Target, a CDI immunity protein domain-containing protein from a marine sediment metagenome: MGLEKRKFMTVGQIDATGVRGPHEKELDDISKAKYPIFVNLNKEKLNKIVTEELGGKIENIGFNEDWAITMEMFPEVNIHLAYSYFGDEFGDGIEAEFKCYFSGERVWWVPGEDSATYIDIIMDFMERMIKGKDPFEKSYNKLTDLMKKVLIQDDEHY

Starting binder, a nanobody: QVQLQESGGGLVQAGGSLRLSCAVSGSLSDFKRVGWYRQAPGKQREFVASIYNDGSTKYRDSVKGRFTISRDNAKNTVYLQMNSLKPEDTAVYYCNARPNFFYGDPPNAQYWGQGTQVTVSS

Folding the sequences together gives this model.
Amino acid sequence: MGLEKRKFMTVGQIDATGVRGPHEKELDDISKAKYPIFVNLNKEKLNKIVTEELGGKIENIGFNEDWAITMEMFPEVNIHLAYSYFGDEFGDGIEAEFKCYFSGERVWWVPGEDSATYIDIIMDFMERMIKGKDPFEKSYNKLTDLMKKVLIQDDEHY
Amino acid sequence: QVQLQESGGGLVQAGGSLRLSCAVSGSLSDFKRVGWYRQAPGKQREFVASIYNDGSTKYRDSVKGRFTISRDNAKNTVYLQMNSLKPEDTAVYYCNARPNFFYGDPPNAQYWGQGTQVTVSS
């Protein structure tokens, strides 16, 4: 007896069943922006970040990808980020891509309109861990600047 | 160590055909992608064609419809059938292979053959 196969869904497939919006383009744009952080990434460092920092695993999910990151988004909903490296095969300067899939019994609960934001946050977090920076440093600095402006309020008074 | 051996190059007249072979010293199933690159004198190496372990293929636009890449897992060999050859196809053709991520060391490892000369006379 084999294990039951997981069913993998794209955001476009989820959208077609009632979740709205053409979010595949947003995910493609994230892929184009972020794939470079992985092109020369060491396997041991990638595995450490995924397993120890994100609570996920690295596996193959059957789409002829080089590797995929699997993470639990919610109970019974997993996100799969599938990475494929092409090098210069397309001649367009784009060497790699990510594709995003979802699996689990609650996959229909995925809010398609928020999936790109969620993936973008994950990718930003990973990029900062790979480069050795605090993933939330920009957010703190921006909030601190706003708080400073509010408290000072130009000149003074009172 | 992984070794790639090209064969099948030679001299052919324009409009002719050649079939290149790339024999892999290990199991072809350990490679996600095997393909062909070429380099003409004084030019940069350029992609020609690739075949993935799922059977999917990719081609440089200038060779689409003329070249066909295929694989034989039993012989651990990848073939490039080149038809309707043109003088601009003259180059040294190199076999290139990328292992599956879990089998490669380092993770972006690429292996190159020594090349085989293809010369197309007008």

The site spans the target's Val39 to Leu46, Ile58 to Trp67 and Ser84 to Phe90, mixing hydrophobic side chains with acidic and polar ones. Numbering is sequential along each chain, rather than by an antibody scheme. All structures and outcomes here are computed from models of the interface, not measured.

Every mutation is in the binder. Each mutant is made from, and compared with, the current lead, which at first is the starting nanobody.

## Mutant 1

Q: In CDR3, Phe101 rests against target Lys43, Leu46 and Trp67, and Phe102 against target Ile58. Asn108 hydrogen-bonds to target Asn40 and the backbone of Val39. Do phenylalanine 101 to methionine, phenylalanine 102 to glutamine and asparagine 108 to threonine make a better predicted binder?

A: No, a far worse one. The model cannot place it reliably. Losing both aromatic rings may be costly, but the mutations cannot be judged separately.

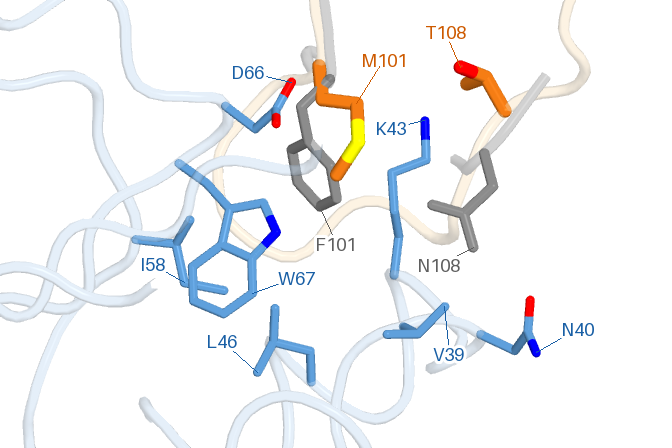
Phenylalanine 101 to methionine and asparagine 108 to threonine, overlaid on the lead's pose near target Val39, Leu46 and Trp67, with old side chains gray, new ones orange and target residues blue. Dashes in these pictures mark polar contacts in a single prediction; the text goes by what most predictions agree on, which may be fewer bonds.

## Mutant 2

Q: Lys32 in CDR1 touches target Asn64 and Asp66, Ser50 in CDR2 hydrogen-bonds to target Glu89, and Pro107 in CDR3 lies against target Asn42 and Lys43. What happens to predicted affinity with lysine 32 to tyrosine, serine 50 to arginine and proline 107 to aspartate?

A: It falls sharply, and no dependable pose emerges. Crowding at position 50 or a looser CDR3 could contribute, though neither is isolated.

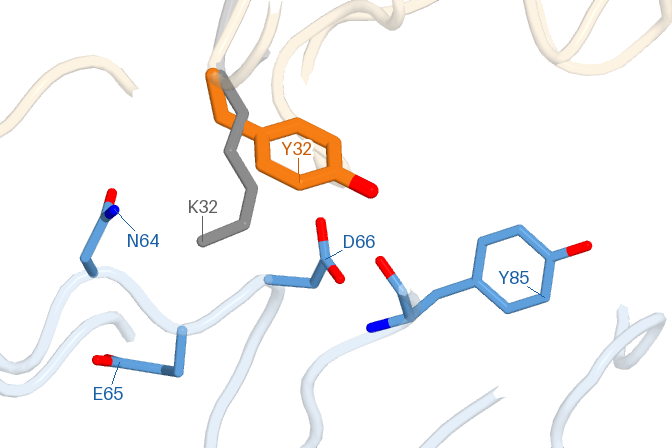
Lysine 32 to tyrosine, overlaid on the lead's pose beside target Asn64 and Asp66.

## Mutant 3

Q: Phe101 sits against target Lys43, Leu46 and Trp67. Is complex formation predicted to be favoured or disfavoured by phenylalanine 101 to serine alone?

A: Disfavoured. The binding mode becomes uncertain. Serine is probably too small and polar to cover this largely hydrophobic patch.

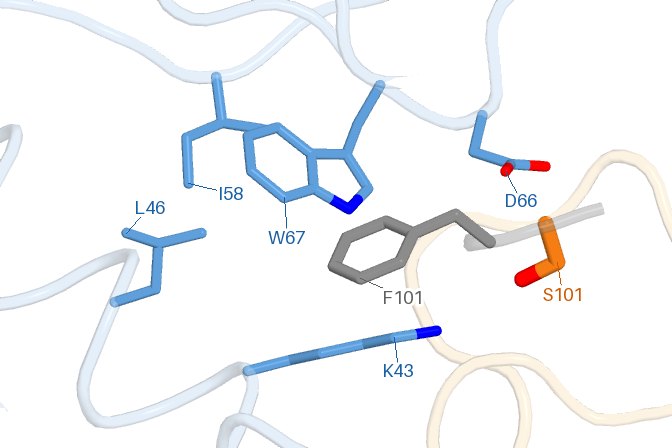
Phenylalanine 101 to serine, near target Lys43, Leu46 and Trp67.

## Mutant 4

Q: Arg98 in CDR3 forms a salt bridge with target Asp66 and leans on Tyr85. Phe102 meets target Ile58, and Asn108 meets target Val39 and Asn40. Would dropping the mutant with arginine 98 to alanine, phenylalanine 102 to glutamine and asparagine 108 to arginine mean missing a better binder?

A: No, predicted binding declines. With no trustworthy pose, lost packing at 98 or 102 and extra bulk at 108 all remain suspects.

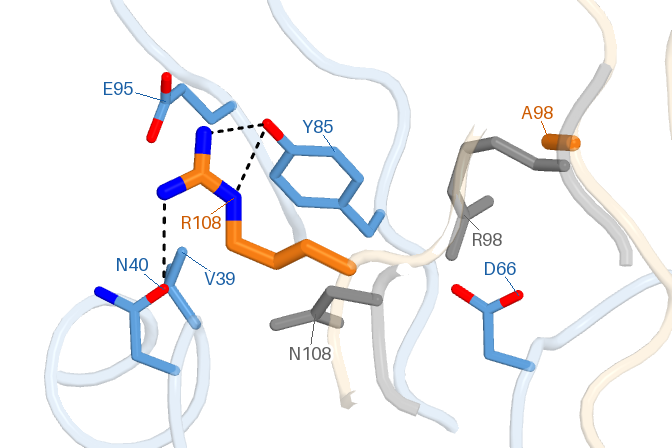
Asparagine 108 to arginine and arginine 98 to alanine, near target Val39, Asn40, Asp66 and Tyr85.

## Mutant 5

Q: Tyr52 in CDR2 hydrogen-bonds to target Glu89. Is predicted binding worse or better with tyrosine 52 to methionine?

A: Worse, and the complex is no longer modelled with confidence. Methionine has neither the hydroxyl nor the rigid ring, and either loss could matter.

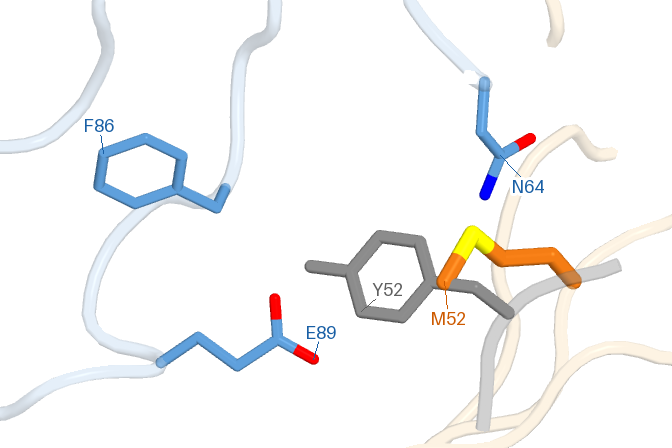
Tyrosine 52 to methionine, near target Asn64, Phe86 and Glu89.

## Mutant 6

Q: Ser50 bonds to target Glu89, Asn53 only grazes target Asn64, and Phe101 covers the target's Leu46 and Trp67. Assume serine 50 to aspartate, asparagine 53 to arginine and phenylalanine 101 to leucine are introduced. Is binding predicted to drop?

A: Yes, steeply, with no reliable placement. Aspartate might repel target Glu89 and leucine might underfill the patch, but the blame cannot be divided.

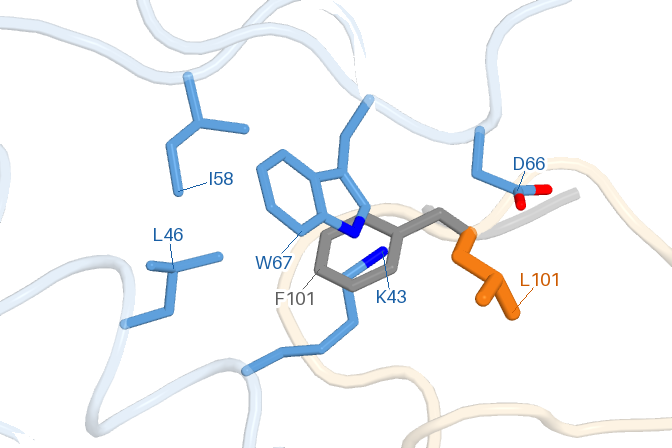
Phenylalanine 101 to leucine, near target Lys43, Leu46 and Trp67.

## Mutant 7

Q: Arg98 engages target Asp66 and Tyr85, Phe102 touches target Ile58, and the backbone of Gly104 hydrogen-bonds to target Lys43. Do arginine 98 to lysine, phenylalanine 102 to leucine and glycine 104 to glutamate improve predicted binding?

A: No, they weaken it, and the pose is in doubt. Keeping a positive charge at 98 and a hydrophobe at 102 does not suffice in this combination.

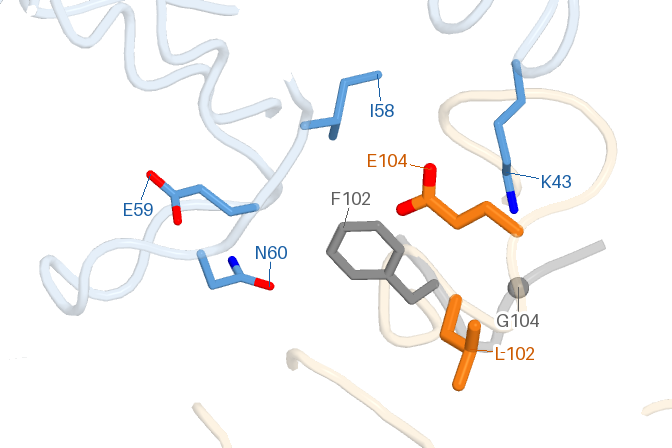
Phenylalanine 102 to leucine and glycine 104 to glutamate, near target Lys43 and Ile58.

## Mutant 8

Q: Asn108 packs against target Val39 and hydrogen-bonds to its backbone and to Asn40. What happens to predicted affinity with asparagine 108 to glycine?

A: It falls a long way, and the model settles on no convincing complex. Glycine offers no side chain for packing and may also make the loop too flexible.

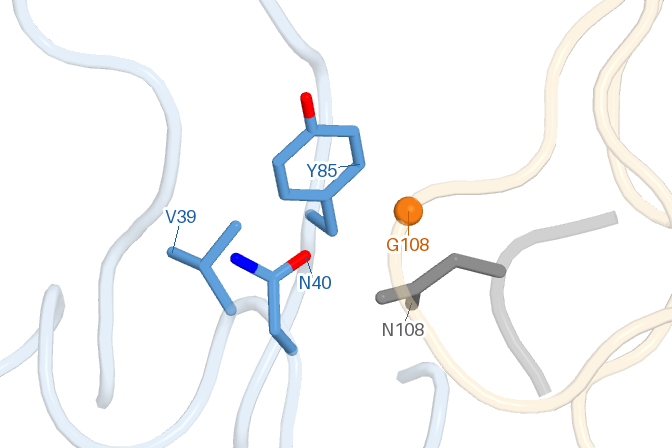
Asparagine 108 to glycine, near target Val39, Asn40 and Tyr85.

## Mutant 9

Q: Arg98 pairs with target Asp66 and lies against Tyr85. Does the prediction favour or disfavour complex formation with arginine 98 to leucine alone?

A: It disfavours it, leaving the pose unresolved. Leucine is hydrophobic, but presumably lacks the reach or the flat, charged tip that suits this spot.

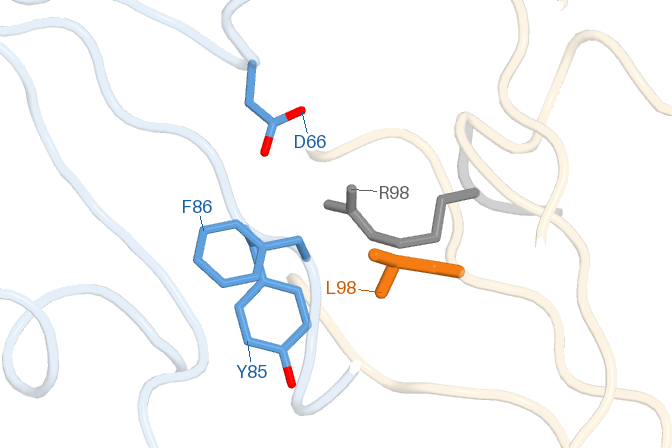
Arginine 98 to leucine, near target Asp66 and Tyr85.

## Mutant 10

Q: Lys32 touches target Asn64 and Asp66, while Arg33 forms a salt bridge, and Tyr52 a hydrogen bond, with target Glu89. Would setting aside lysine 32 to arginine, arginine 33 to tyrosine and tyrosine 52 to arginine mean missing a better binder?

A: No, predicted binding declines greatly, without a credible pose. Disturbing the binder's grip on target Glu89 is a plausible cause, though no single mutation is implicated.

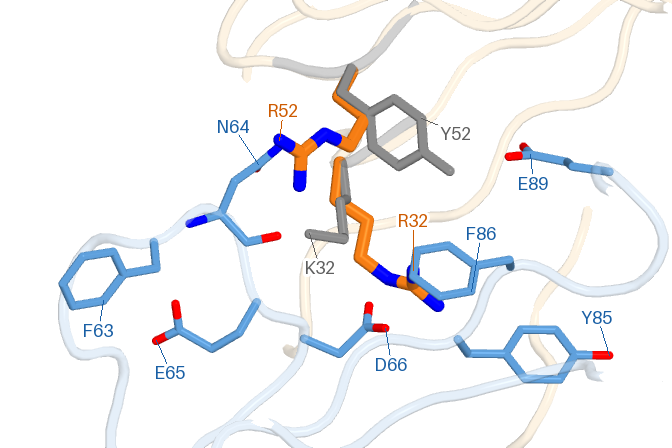
Lysine 32 to arginine and tyrosine 52 to arginine, overlaid on the lead's pose near target Asn64, Asp66 and Glu89.

## Mutant 11

Q: Asn108 contacts target Val39 and Asn40. Is predicted binding worse or better with asparagine 108 to threonine alone?

A: Better, and this becomes the current lead. Thr108 keeps a hydrogen bond to target Asn40 and packs against both Val39 and Tyr85, giving up the bond to Val39's backbone. Its compact, branched side chain probably fits this partly hydrophobic spot better.

Elsewhere, binder Tyr37, Phe101 and Phe102 gain packing, while Arg98 loses its salt bridge and Gly104 its backbone bond. Mutant 1 carried this same threonine, so its loss likely arose from the phenylalanine replacements.

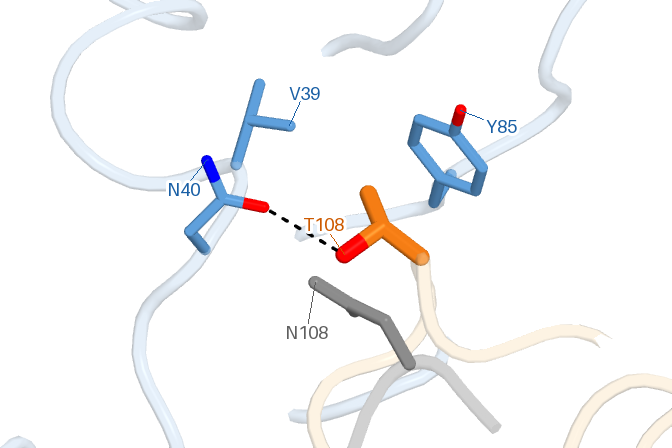
Asparagine 108 to threonine, near target Val39, Asn40 and Tyr85.

## Mutant 12

Q: Phe101 now touches target Asn42, Lys43, Leu46 and Trp67. Gly104 just brushes target Asn42 and Lys43, and Pro106 rests on target Asn40 and Asn42. With phenylalanine 101 to tyrosine, glycine 104 to threonine and proline 106 to arginine, is binding predicted to drop?

A: No, it is predicted to rise, and all three mutations join the current lead. Tyr101 keeps the aromatic packing, reaches target Asp66 and hydrogen-bonds to the target backbone at Leu41, Asn42 and Lys43. The backbone of Thr104 bonds to target Lys43, while Arg106 finds no lasting partner.

Binder Asp105 gains a salt bridge to target Lys43, and Lys32 trades its bonds to target Asn64 for a salt bridge to Asp66 and a bond to Tyr85's backbone. The added hydroxyl at 101 is an attractive explanation, but it is not tested alone.

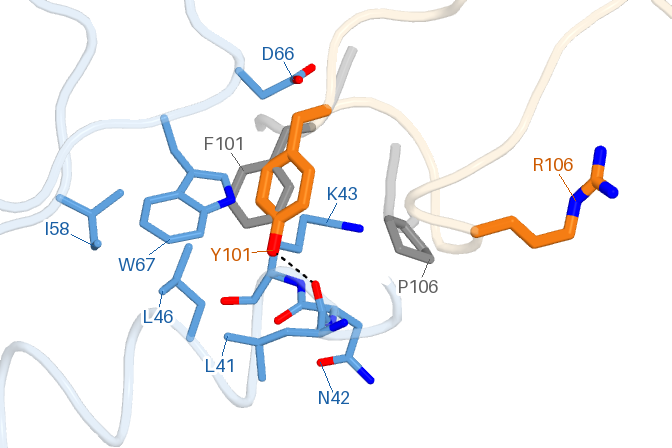
Phenylalanine 101 to tyrosine and proline 106 to arginine, near target Leu41, Asn42, Lys43 and Trp67.

## Mutant 13

Q: Lys32 pairs with target Asp66, Phe102 lies on target Ile58 and Trp67, and Thr108 on target Val39 and Tyr85. Do lysine 32 to phenylalanine, phenylalanine 102 to leucine and threonine 108 to glycine make a better predicted binder?

A: No, a much worse one that cannot be positioned with confidence. Glycine at 108 was damaging alone in mutant 8, and the lost charge and ring may add to the harm.

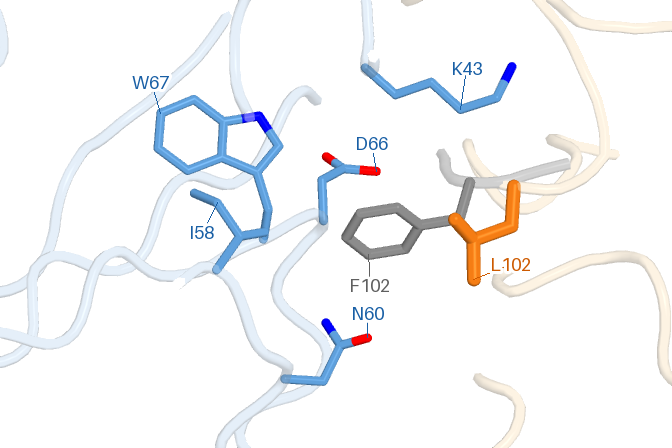
Phenylalanine 102 to leucine, overlaid on the lead's pose near target Ile58 and Trp67.

## Mutant 14

Q: Asp54 in CDR2 hydrogen-bonds to target Asn64. What happens to predicted affinity with aspartate 54 to asparagine?

A: It falls sharply. Asn54 still bonds to target Asn64, so the contacts do not explain the loss. The charge may strengthen that bond or steady the loop.

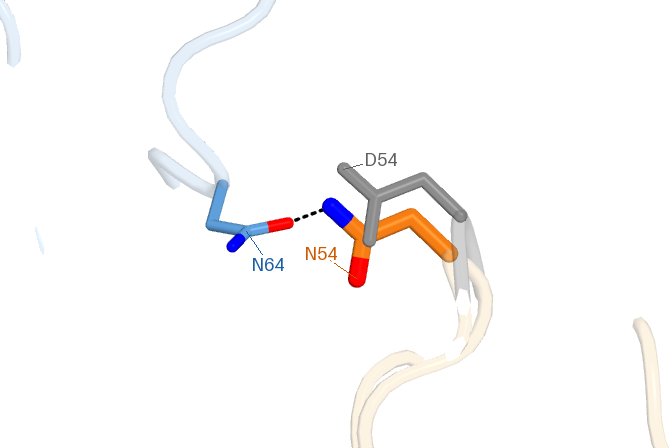
Aspartate 54 to asparagine, beside target Asn64.

## Mutant 15

Q: Asp105 in CDR3 forms a salt bridge with target Lys43 but sits near the like-charged Glu44. Is complex formation predicted to be favoured or disfavoured by aspartate 105 to proline?

A: Strongly disfavoured. Pro105 makes only glancing contact with target Asn42 and Lys43, and the contacts of binder Lys32 and Arg33 shift too. Losing the salt bridge, or constraining the backbone, probably outweighs any relief from repulsion.

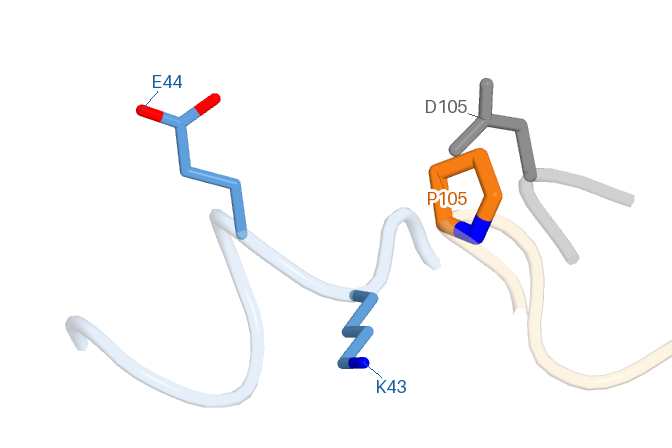
Aspartate 105 to proline, near target Lys43 and Glu44.

## Mutant 16

Q: Lys58 in CDR2 lies against target Phe90. Would leaving lysine 58 to arginine off the panel mean missing a better binder?

A: Yes, it is predicted to bind better and becomes the current lead. Arg58 keeps the contact with target Phe90, packs against Glu89 and hydrogen-bonds to that residue's backbone. The longer side chain, with its broad guanidinium group, likely allows packing and bonding at once.

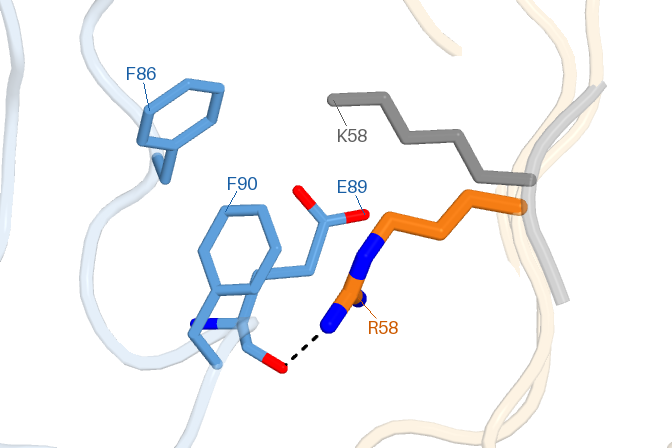
Lysine 58 to arginine, near target Glu89 and Phe90.

## Mutant 17

Q: Arg58 holds target Glu89 and Phe90, Asn100 has no stable partner, and Tyr101 bonds to the target backbone from Leu41 to Lys43 while covering Leu46 and Trp67. Is predicted binding worse or better with arginine 58 to phenylalanine, asparagine 100 to arginine and tyrosine 101 to isoleucine?

A: Far worse, with no secure pose. The new side chains at 58 and 101 cannot hydrogen-bond, which may contribute, though the effects are not separable.

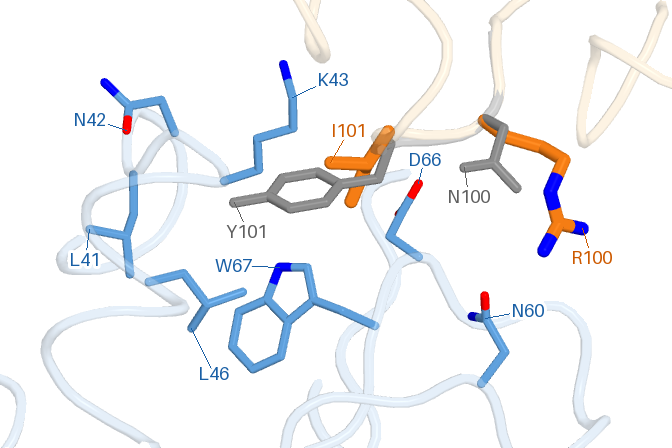
Tyrosine 101 to isoleucine and asparagine 100 to arginine, overlaid on the lead's pose near target Lys43, Leu46, Asn60 and Trp67.

## Mutant 18

Q: Arg98 now only packs against target Tyr85. Assume arginine 98 to asparagine is introduced. Is binding predicted to drop?

A: Yes, substantially. Asn98 hardly reaches target Tyr85. Despite some new contacts elsewhere, binder Tyr101 loses its bonds to the backbone of target Leu41 and Asn42, and Ser56 its bond to target Asn64. Arginine seems to support the wider interface even without a salt bridge.

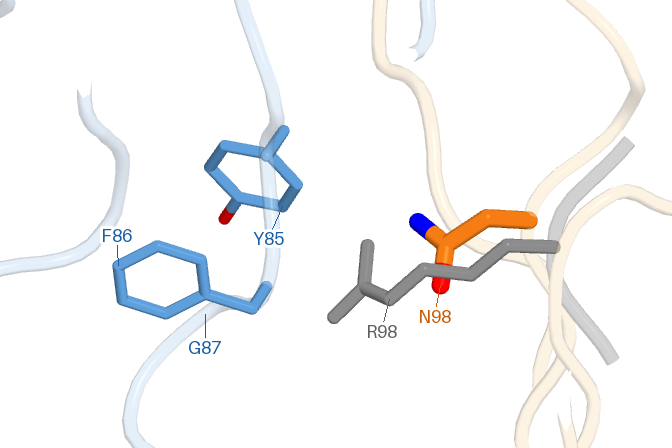
Arginine 98 to asparagine, near target Tyr85 and Phe86.

## The resulting design

The best design overall is mutant 16: QVQLQESGGGLVQAGGSLRLSCAVSGSLSDFKRVGWYRQAPGKQREFVASIYNDGSTRYRDSVKGRFTISRDNAKNTVYLQMNSLKPEDTAVYYCNARPNYFYTDRPTAQYWGQGTQVTVSS

It carries lysine 58 to arginine, phenylalanine 101 to tyrosine, glycine 104 to threonine, proline 106 to arginine and asparagine 108 to threonine. It is predicted to bind far better than the starting nanobody, with moderate confidence in the modelled interface.

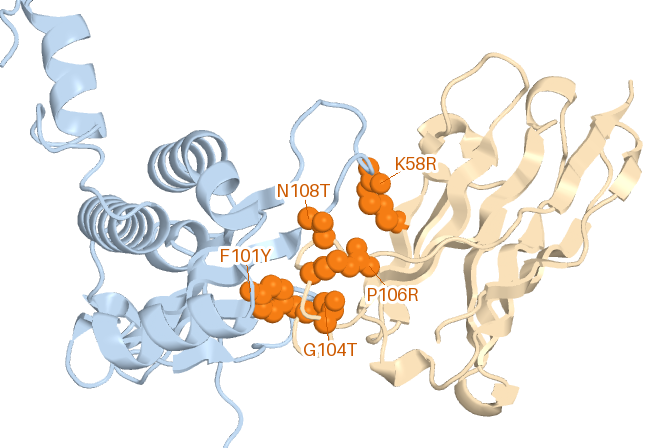
The final complex, with the target pale blue, the binder pale orange and the side chains that differ from the start as orange spheres.

## What the target wants

In CDR3, the predictions favour an aromatic ring at 101 against target Leu46 and Trp67, with tyrosine also bonding to the nearby backbone. They favour threonine at 108 against target Val39 and Tyr85, arginine at 98 on target Tyr85, and aspartate at 105 facing target Lys43. Phe102 covers target Ile58 and Trp67, although it is only ever replaced alongside other mutations.

In the other loops, they favour arginine at 58 against target Glu89 and Phe90, and Tyr52 and Asp54 beside target Asn64. Binder Lys32 pairs with target Asp66, and Arg33 and Ser50 hold target Glu89, though these too are never tested singly.

The predictions argue against serine at 101, glycine at 108, shorter uncharged residues at 98, methionine at 52, asparagine at 54 and proline at 105. The gains all keep the aromatic rings and existing charges while adding packing or hydrogen bonds.